The target is a bacterial phosphomevalonate dehydratase small subunit-like domain-containing protein.

Target sequence: MEYEEKRYRCRSIVKGSGEGEAIVSREAMCFYLCDPETGTVIEKNHPLQGRSIAGKVLVLQSGKGSSVVQVDGFYQLSVKETLPAAIVVRETEPVLVSSAVVVGEPMVDRVEADPFEIIRDGDWVRVDGEAQEILVRRPRV

Starting nanobody, numbered sequentially along the chain: QLQLVESGGGLVQAGGSMRLSCAASRNVDFPEMGWHRQAPGKQRELVAKILYTYIEYADSVKGRFTISRDNTKNTVYLQMNSLKVEDTAVYYCAALGEDDLEEYWGQGTQVTVSS

Here is the predicted structure of the unmutated complex.
Amino acid sequence: MEYEEKRYRCRSIVKGSGEGEAIVSREAMCFYLCDPETGTVIEKNHPLQGRSIAGKVLVLQSGKGSSVVQVDGFYQLSVKETLPAAIVVRETEPVLVSSAVVVGEPMVDRVEADPFEIIRDGDWVRVDGEAQEILVRRPRV
Amino acid sequence: QLQLVESGGGLVQAGGSMRLSCAASRNVDFPEMGWHRQAPGKQRELVAKILYTYIEYADSVKGRFTISRDNTKNTVYLQMNSLKVEDTAVYYCAALGEDDLEEYWGQGTQVTVSS
């Protein structure tokens, strides 16, 4: 099967790397409202409700909620090993960053093109914090 | 105004059992309901919680305490078995509201375990 691949520069916020199937959240996410056992988004009326973020590359508009709620959300997911493999953030804010730092969740922002335009649900994405780069791969139709 | 009302506390001998109940004054959805406790001179600590289907217990109560909830009545229960003197505390019902996960707390109920 043939694939399209493209690489994009980014900024590493939390060092590390991860790769997996992309899951795209165009709305803010409250990580406390994910089932820690499965990584499933359980927030009512969230576009991703019923889908798991565990082991995927989460392309995220932003975090939301209080600092306690966001930190506890990341911590619960970390303990149960259902965090995303990495996070690509469109709008970074201090609470999200500090929460990701606490658990060591690989995170990048400032991708050189809009991540919502270059990454589709189901693409394979590799986040490389050391290289400050993401790779986006999808099957050629 | 929304209130959480605890019941079921009191005095019990070590090794005994006790069941706490907590009901909300209005029928609203709570993503989370649970129990915390505060012993004299100590910080309040989580005892057990239910976040939708996810249940968590403090290590010190695992295997002895069971949390359950009746979603049709917005009521949460704590069944406490094999009670120890160190379980003596004020037990607080807590819930997180659907909007912005705002915290609601009960007034607390005293549980005293005598040897």
């Amino acid at each position: 099967m043939e694939y399209e691949e493209k690489r994009y520069r980014c900024r590493s916020i939390v060092k590390g790397s991860g790769e997996g199937e992309a899951i795209v959240s165009r709305e803010a996410m409250c990580f406390y409202l994910c089932d820690p056992e499965t990584g499933t988004v359980i927030e009512k009326n969230h576009p991703l409700q019923g889908r798991s973020i565990a082991g995927k590359v989460l392309v995220l508009q932003s975090g939301k909620g209080s600092s306690v709620v966001q930190v506890d959300g990341f911590y619960q997911l970390s303990v149960k090993e259902t965090l995303p493999a990495a996070i690509v953030v469109r709008e970074t804010e201090p609470v999200l960053v500090s929460s990701a730092v606490v658990v060591g969740e690989p995170m990048v922002d400032r991708v050189e093109a809009d991540p919502f335009e270059i990454i589709r649900d189901g693409d394979w994405v590799r986040v490389d914090g050391e290289a400050q780069e993401i790779l986006v791969r999808r099957p050629r139709v | 105004q929304l209130q959480l009302v605890e019941s079921g506390g009191g005095l019990v001998q070590a090794g005994g059992s006790m069941r706490l109940s907590c009901a909300a004054s209005r029928n609203v959805d709570f993503p989370e309901m649970g129990w915390h406790r505060q012993a004299p001179g100590k910080q309040r600590e989580l005892v057990a919680k239910i976040l939708y289907t996810y249940i968590e217990y403090a290590d010190s109560v695992k295997g002895r305490f069971t949390i359950s909830r009746d979603n049709t009545k917005n009521t949460v229960y704590l069944q406490m078995n094999s009670l120890k003197v160190e379980d003596t505390a004020v037990y607080y019902c807590a819930a997180l509201g659907e909007d912005d996960l705002e915290e609601y707390w009960g007034q607390g109920t005293q549980v005293t375990v005598s040897s």

All structures and binding outcomes described here are computed, and none comes from an experiment.

## Variant 1: K49Y

K49Y, in CDR2, gives a far poorer predicted binder than the starting design. Binder K49 hydrogen-bonds to target Y32 and Q76, whereas the tyrosine variant cannot be placed on the target with confidence. A rigid, bulky ring probably cannot reproduce the bonds made by the amine at the end of lysine's flexible chain. K49 is retained.

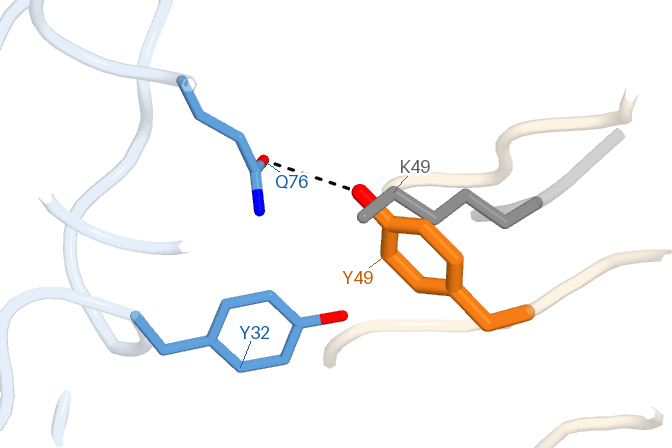
K49Y beside target Y32 and Q76, with the old side chain in gray, the new one in orange and target residues in blue. Throughout, dashed lines are the polar contacts of just the one model drawn; a bond that most other predictions lack is treated as absent in the text.

## Variant 2: E98L/L101K

The CDR3 pair E98L/L101K is predicted to bind much more weakly than the starting design. Binder E98 only grazes target K44, while L101 rests against target Y32, L33 and V69. No reliable complex emerges for the variant. Placing a charge among these largely nonpolar side chains is a plausible cause, although the effects of the two substitutions cannot be separated here. Neither is kept.

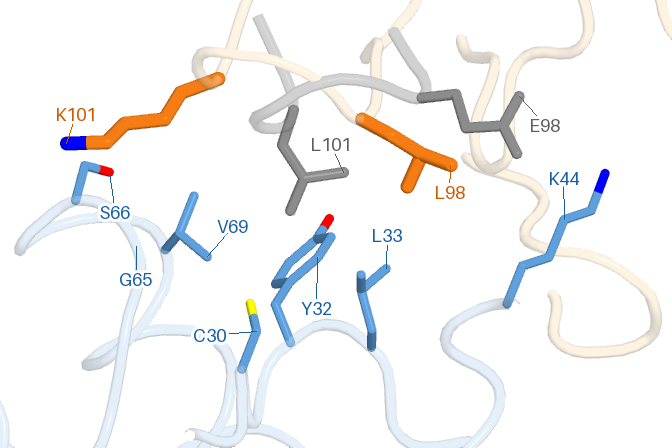
E98L/L101K overlaid on the earlier design's pose, near target residues including Y32, L33, K44 and V69.

## Variant 3: Y54L/G97V

Y54L/G97V scores above the starting design and becomes the best design so far. In CDR2, Y54 lies against target P36, E37 and K80, and the smaller leucine instead meets target D35 and I42. Position 97, in CDR3, makes no persistent contact as either glycine or valine.

The surrounding interface also rearranges. Binder L51 gains contact with target I42, and binder Y52 reaches target E43 and hydrogen-bonds to the backbone of K44. The salt bridge from binder D29 to target K44 is lost, as are the hydrogen bonds from binder K49 and T53 to target Q76 and D35, respectively. A closer fit of CDR2 around target I42 may outweigh these losses, and valine may stiffen CDR3, but neither substitution can be credited alone.

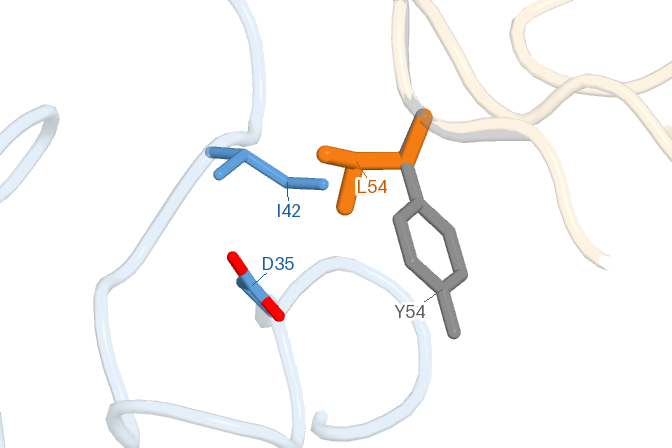
Y54L with target D35 and I42, the old binder overlaid on the new pose.

## Variant 4: L101N/E103Q

L101N/E103Q, in CDR3, is expected to hurt considerably and is not carried forward. In the best design so far, binder L101 now sits against target C30, K64 and G65, and binder E103 makes only marginal contact with target V68. The variant's binding mode is uncertain. Replacing a packed leucine with a polar amide seems the likelier cause, though removing the charge at position 103 could contribute.

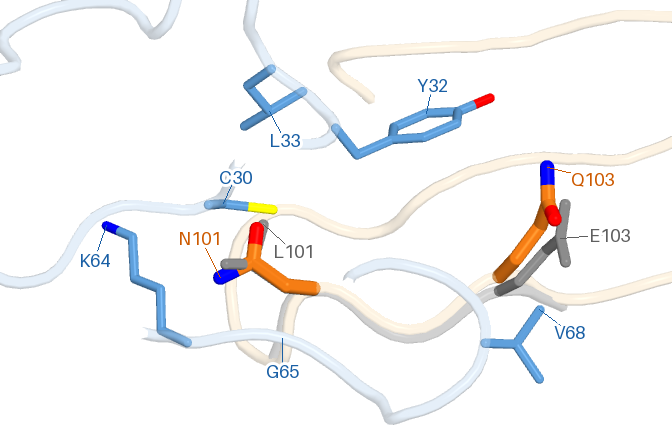
L101N/E103Q with target C30, Y32, L33, K64, G65 and V68.

## Variant 5: E98Y

With E98Y in CDR3, the nanobody is predicted to bind more tightly, and the substitution is kept. Where the glutamate merely brushes target K44, the tyrosine lies against target L33 and E43 and hydrogen-bonds to E43. Tyrosine appears to suit this mixed surface, offering a ring to the nonpolar atoms and a hydroxyl to the acid. Removing a negative charge near target E43 may also help.

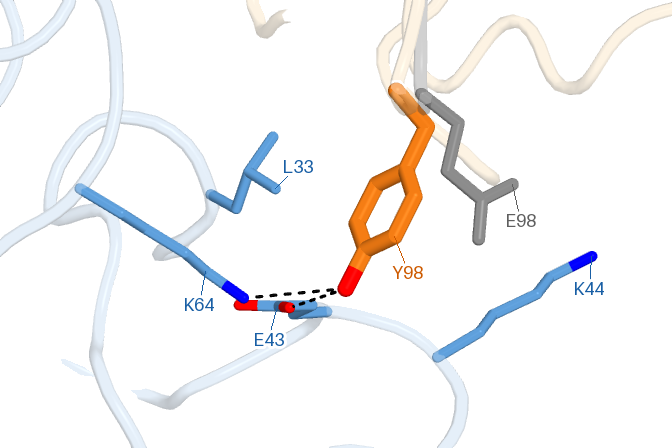
E98Y with target L33, E43, K44 and K64.

## Variant 6: L101K

On its own, L101K scores far below the best design so far. The leucine covers target C30, K64 and G65, and with lysine in its place no dependable bound structure is obtained. Burying a charged amine is costly, and target K64 may repel it. This substitution could therefore have been enough to account for the outcome of variant 2. Leucine stays.

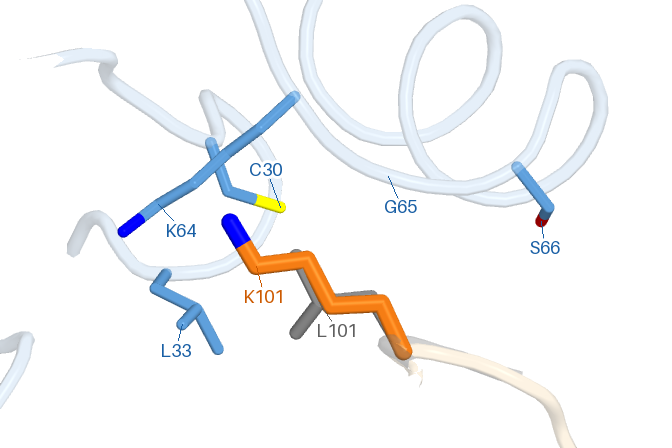
L101K overlaid on the earlier design's pose, with target C30, L33, K64, G65 and S66.

## Variant 7: L101N

The single substitution L101N yields a much poorer predicted binder and is discarded. The leucine's packing against target C30, K64 and G65 gives way to a complex too uncertain to interpret. Asparagine is uncharged and close to leucine in size, so the result suggests that this site needs nonpolar character, beyond simply the absence of charge.

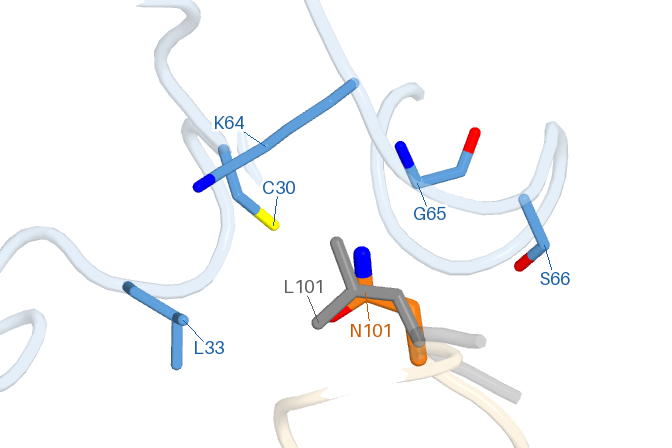
L101N with target C30, L33, K64, G65 and S66.

## Variant 8: F30L

F30L, in CDR1, is expected to help and joins the best design so far. Neither phenylalanine nor leucine at this binder position contacts the target consistently, so the contacts do not explain the gain. An indirect effect on the shape of the loop is possible.

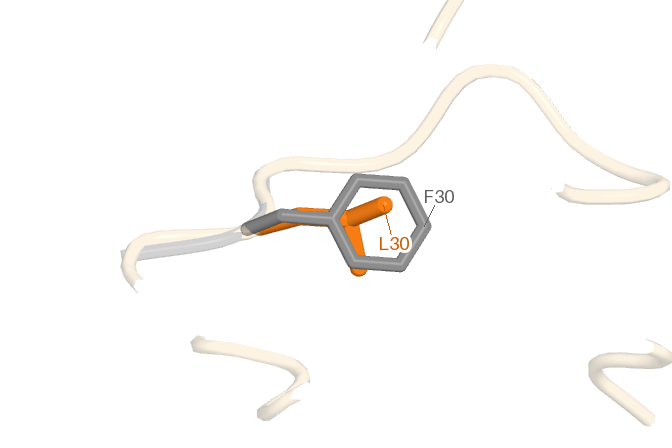
F30L in the binder, with no target residue near enough to be drawn.

## Variant 9: E32L

The CDR1 variant E32L is expected to be a much weaker binder than the best design so far. Binder E32 both packs against and hydrogen-bonds to target Y32, and leucine preserves only the packing. Binder L96 also loses contact with target Y32, and binder E103 comes close to the similarly charged target D72.

New interactions, between binder P31 and target L33 and a hydrogen bond from binder K49 to target Q76, do not compensate. The likely reading is that target Y32 needs a polar partner here, although the other shifts may share the blame. The glutamate is retained.

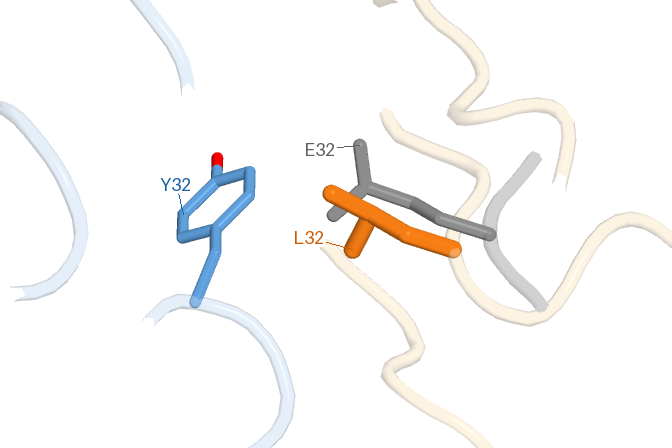
Binder substitution E32L next to target Y32.

## Variant 10: Y52K

Y52K, in CDR2, is predicted to bind far more weakly and is dropped. The tyrosine spans target I42, E43 and K44 and hydrogen-bonds to the K44 backbone, while the lysine variant has no well-defined placement. Although lysine might in principle pair with target E43, it lacks the ring's broad surface and would bring a positive charge toward target K44.

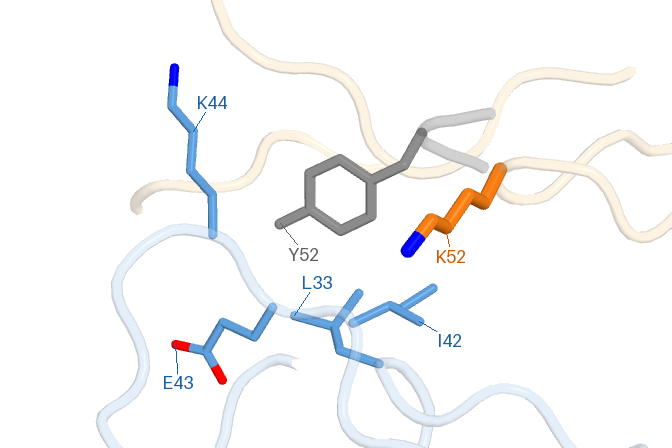
Y52K with target L33, I42, E43 and K44.

## Variant 11: P31L/Y98H

Combining CDR1 and CDR3 substitutions, P31L/Y98H scores far below the best design so far. Binder P31 is at the very edge of contact with target L33, whereas Y98 lies against target L33 and E43 and hydrogen-bonds to the latter. The variant gives no trustworthy complex. Histidine may be too short to replace the tyrosine, or losing proline may loosen CDR1, and the pair does not distinguish these explanations. Both substitutions are set aside.

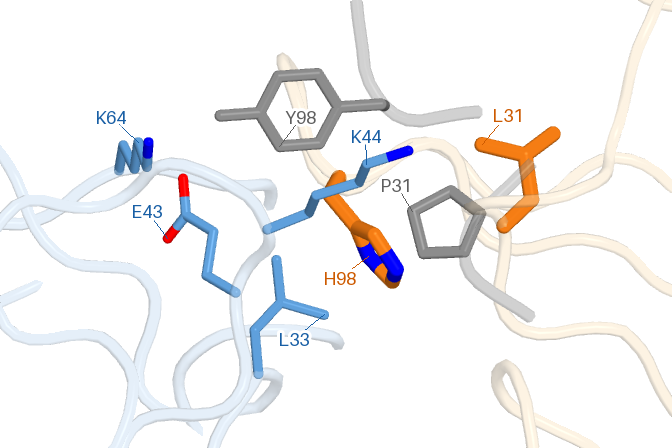
P31L/Y98H overlaid on the earlier design's pose, with target L33, E43, K44 and K64.

## Variant 12: Y52L/Y98L

Y52L/Y98L is a far poorer predicted binder, so both tyrosines stay. Between them, they cover target L33, I42, E43 and K44 and hydrogen-bond to E43 and the K44 backbone. With leucines, the binder's position on the target is unresolved. Hydrophobicity alone thus seems insufficient at one or both sites, where a flat ring or a hydroxyl may be needed.

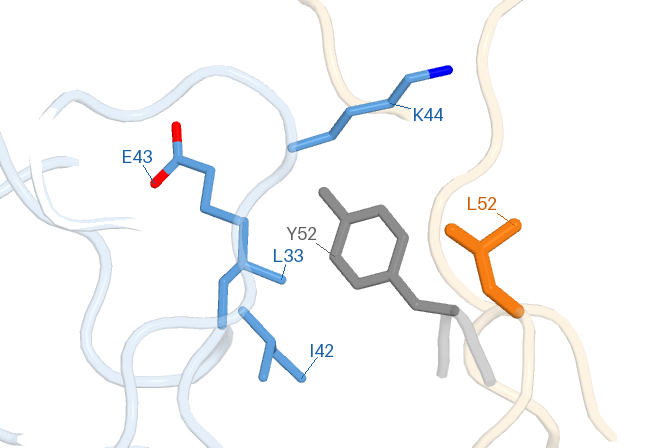
Y52L overlaid on the earlier design's pose, with target L33, I42, E43 and K44.

## Variant 13: T53D/L101F

T53D/L101F is expected to be a stronger binder and becomes the best design so far. Position 53, in CDR2, has no stable target contact before or after the change. Binder F101 occupies the same patch as leucine, on target C30, K64 and G65, and a backbone hydrogen bond still links it to target S66. Elsewhere, binder Y98 gains a hydrogen bond to target K64, while binder Y52 loses its bond to the target K44 backbone.

The larger ring plausibly fills the patch more completely. However, T53D is not tested alone, and an indirect contribution from it remains possible.

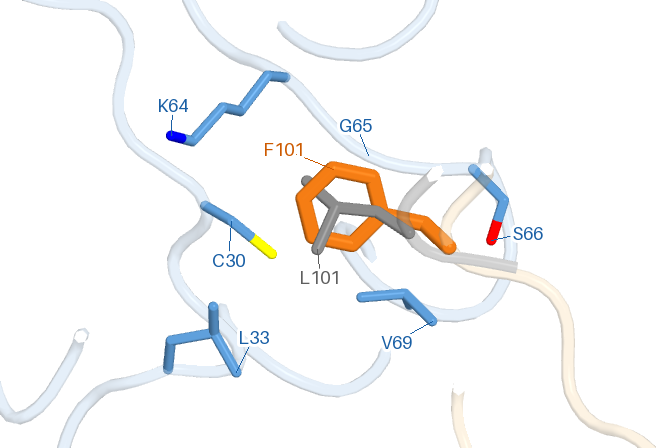
L101F with target C30, L33, K64, G65, S66 and V69.

## Variant 14: Y52W/E102D

Y52W/E102D is expected to hurt substantially and is not adopted. Tryptophan touches the same target residues as tyrosine: L33, I42, E43 and K44. In CDR3, D102 forms a hydrogen bond to target S66, which E102 scarcely reaches. Meanwhile, binder F101 loses its backbone hydrogen bond to S66 and gains contact with target L33.

The aspartate may draw S66 away from the binder's backbone, or the bulkier indole may fit less well. These modest contact changes do not clearly account for so large a drop.

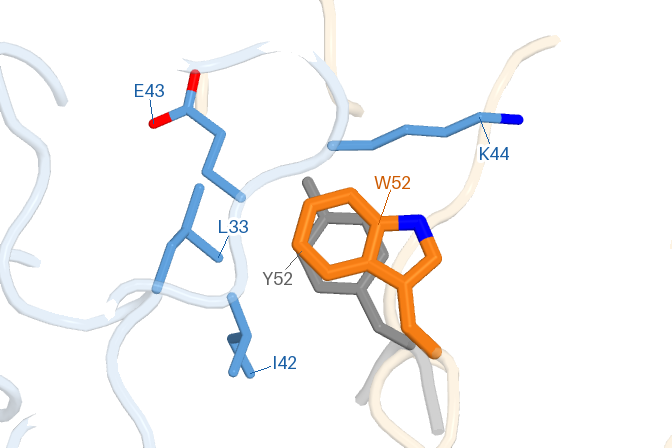
Y52W with target L33, I42, E43 and K44.

## Variant 15: Y98W/F101L

The CDR3 variant Y98W/F101L scores below the best design so far. Binder W98 still rests on target L33 and E43 but lacks the tyrosine's hydrogen bonds to target E43 and K64. Binder L101 keeps the contacts with target C30, K64 and G65 and bonds backbone to backbone with S66. In addition, binder K49 bonds to target Q76, binder E102 meets target S66, and binder E103 approaches the negative charge of target D72.

The lost hydroxyl, the smaller side chain at position 101 and the charge repulsion could each contribute. Neither substitution is kept.

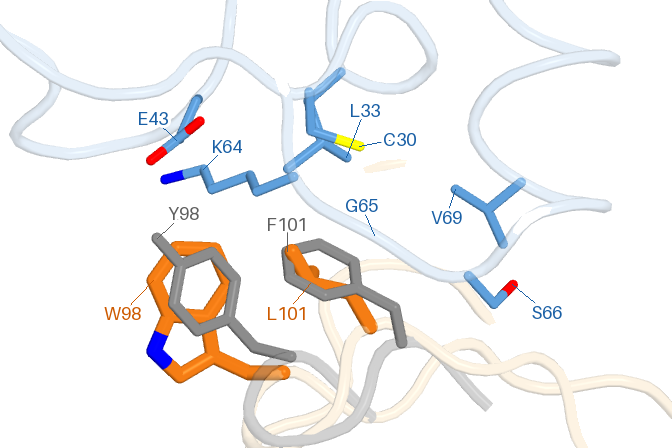
Y98W/F101L with target residues including C30, L33, E43, K64, G65 and S66.

## Variant 16: F101V

With F101V, the nanobody is predicted to bind much more weakly, and phenylalanine is retained. Valine still contacts target C30, K64 and G65, and its backbone bonds to that of S66. Binder Y52 regains its bond to the target K44 backbone, but binder Y98 loses its bond to target K64. The short, branched valine probably reaches the same neighbors without filling the space between them, which suggests that size matters here as well as hydrophobicity.

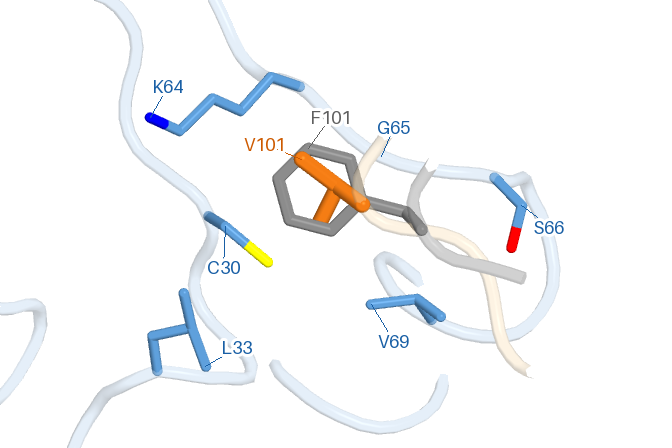
F101V with target C30, L33, K64, G65, S66 and V69.

## The final design and the target's preferences

The best design overall is variant 13, which carries F30L/T53D/Y54L/G97V/E98Y/L101F. It is a far better predicted binder than the starting nanobody, and its interface is modelled with confidence.

Final sequence: QLQLVESGGGLVQAGGSMRLSCAASRNVDLPEMGWHRQAPGKQRELVAKILYDLIEYADSVKGRFTISRDNTKNTVYLQMNSLKVEDTAVYYCAALVYDDFEEYWGQGTQVTVSS

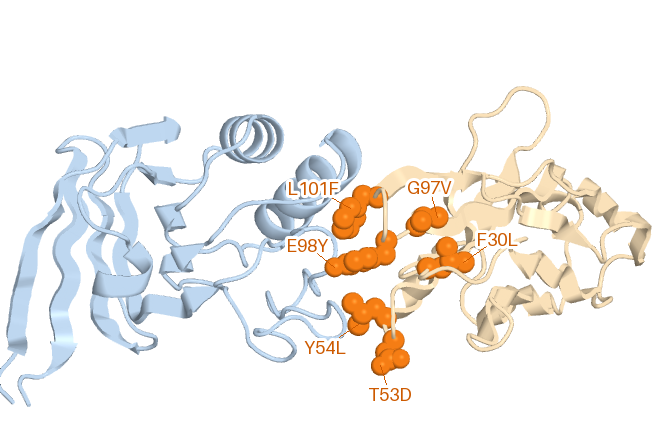
The final complex, with the target in pale blue, the binder in pale orange and side chains that differ from the start as orange spheres.

The predictions favor a large nonpolar side chain at binder position 101, set against target C30, K64 and G65, with a backbone hydrogen bond to S66. Phenylalanine features in the best design and leucine is workable, whereas valine, asparagine and lysine are each strongly disfavored.

Around target Y32, they favor hydrogen bonds from binder E32 and K49, supported by packing from binder L51 and L96. Leucine at binder position 32 and tyrosine at position 49 both carry large predicted penalties.

Along target L33 and I42 to K44, they favor tyrosines at binder positions 52 and 98, with Y98 also hydrogen-bonding to target E43 and K64. Lysine at position 52 is disfavored, and no variant with leucine or tryptophan at either site, or histidine at 98, improves the prediction, although these are tested only alongside other substitutions. Binder L54 extends this surface to target D35 and I42.

Away from direct contact, binder L30 is favored for reasons that remain unclear, and the separate contributions of D53 and V97 are unknown. Overall, the predictions favor aromatic packing on the target's loops together with polar partners for target Y32, and they argue against making position 101 small, polar or positively charged.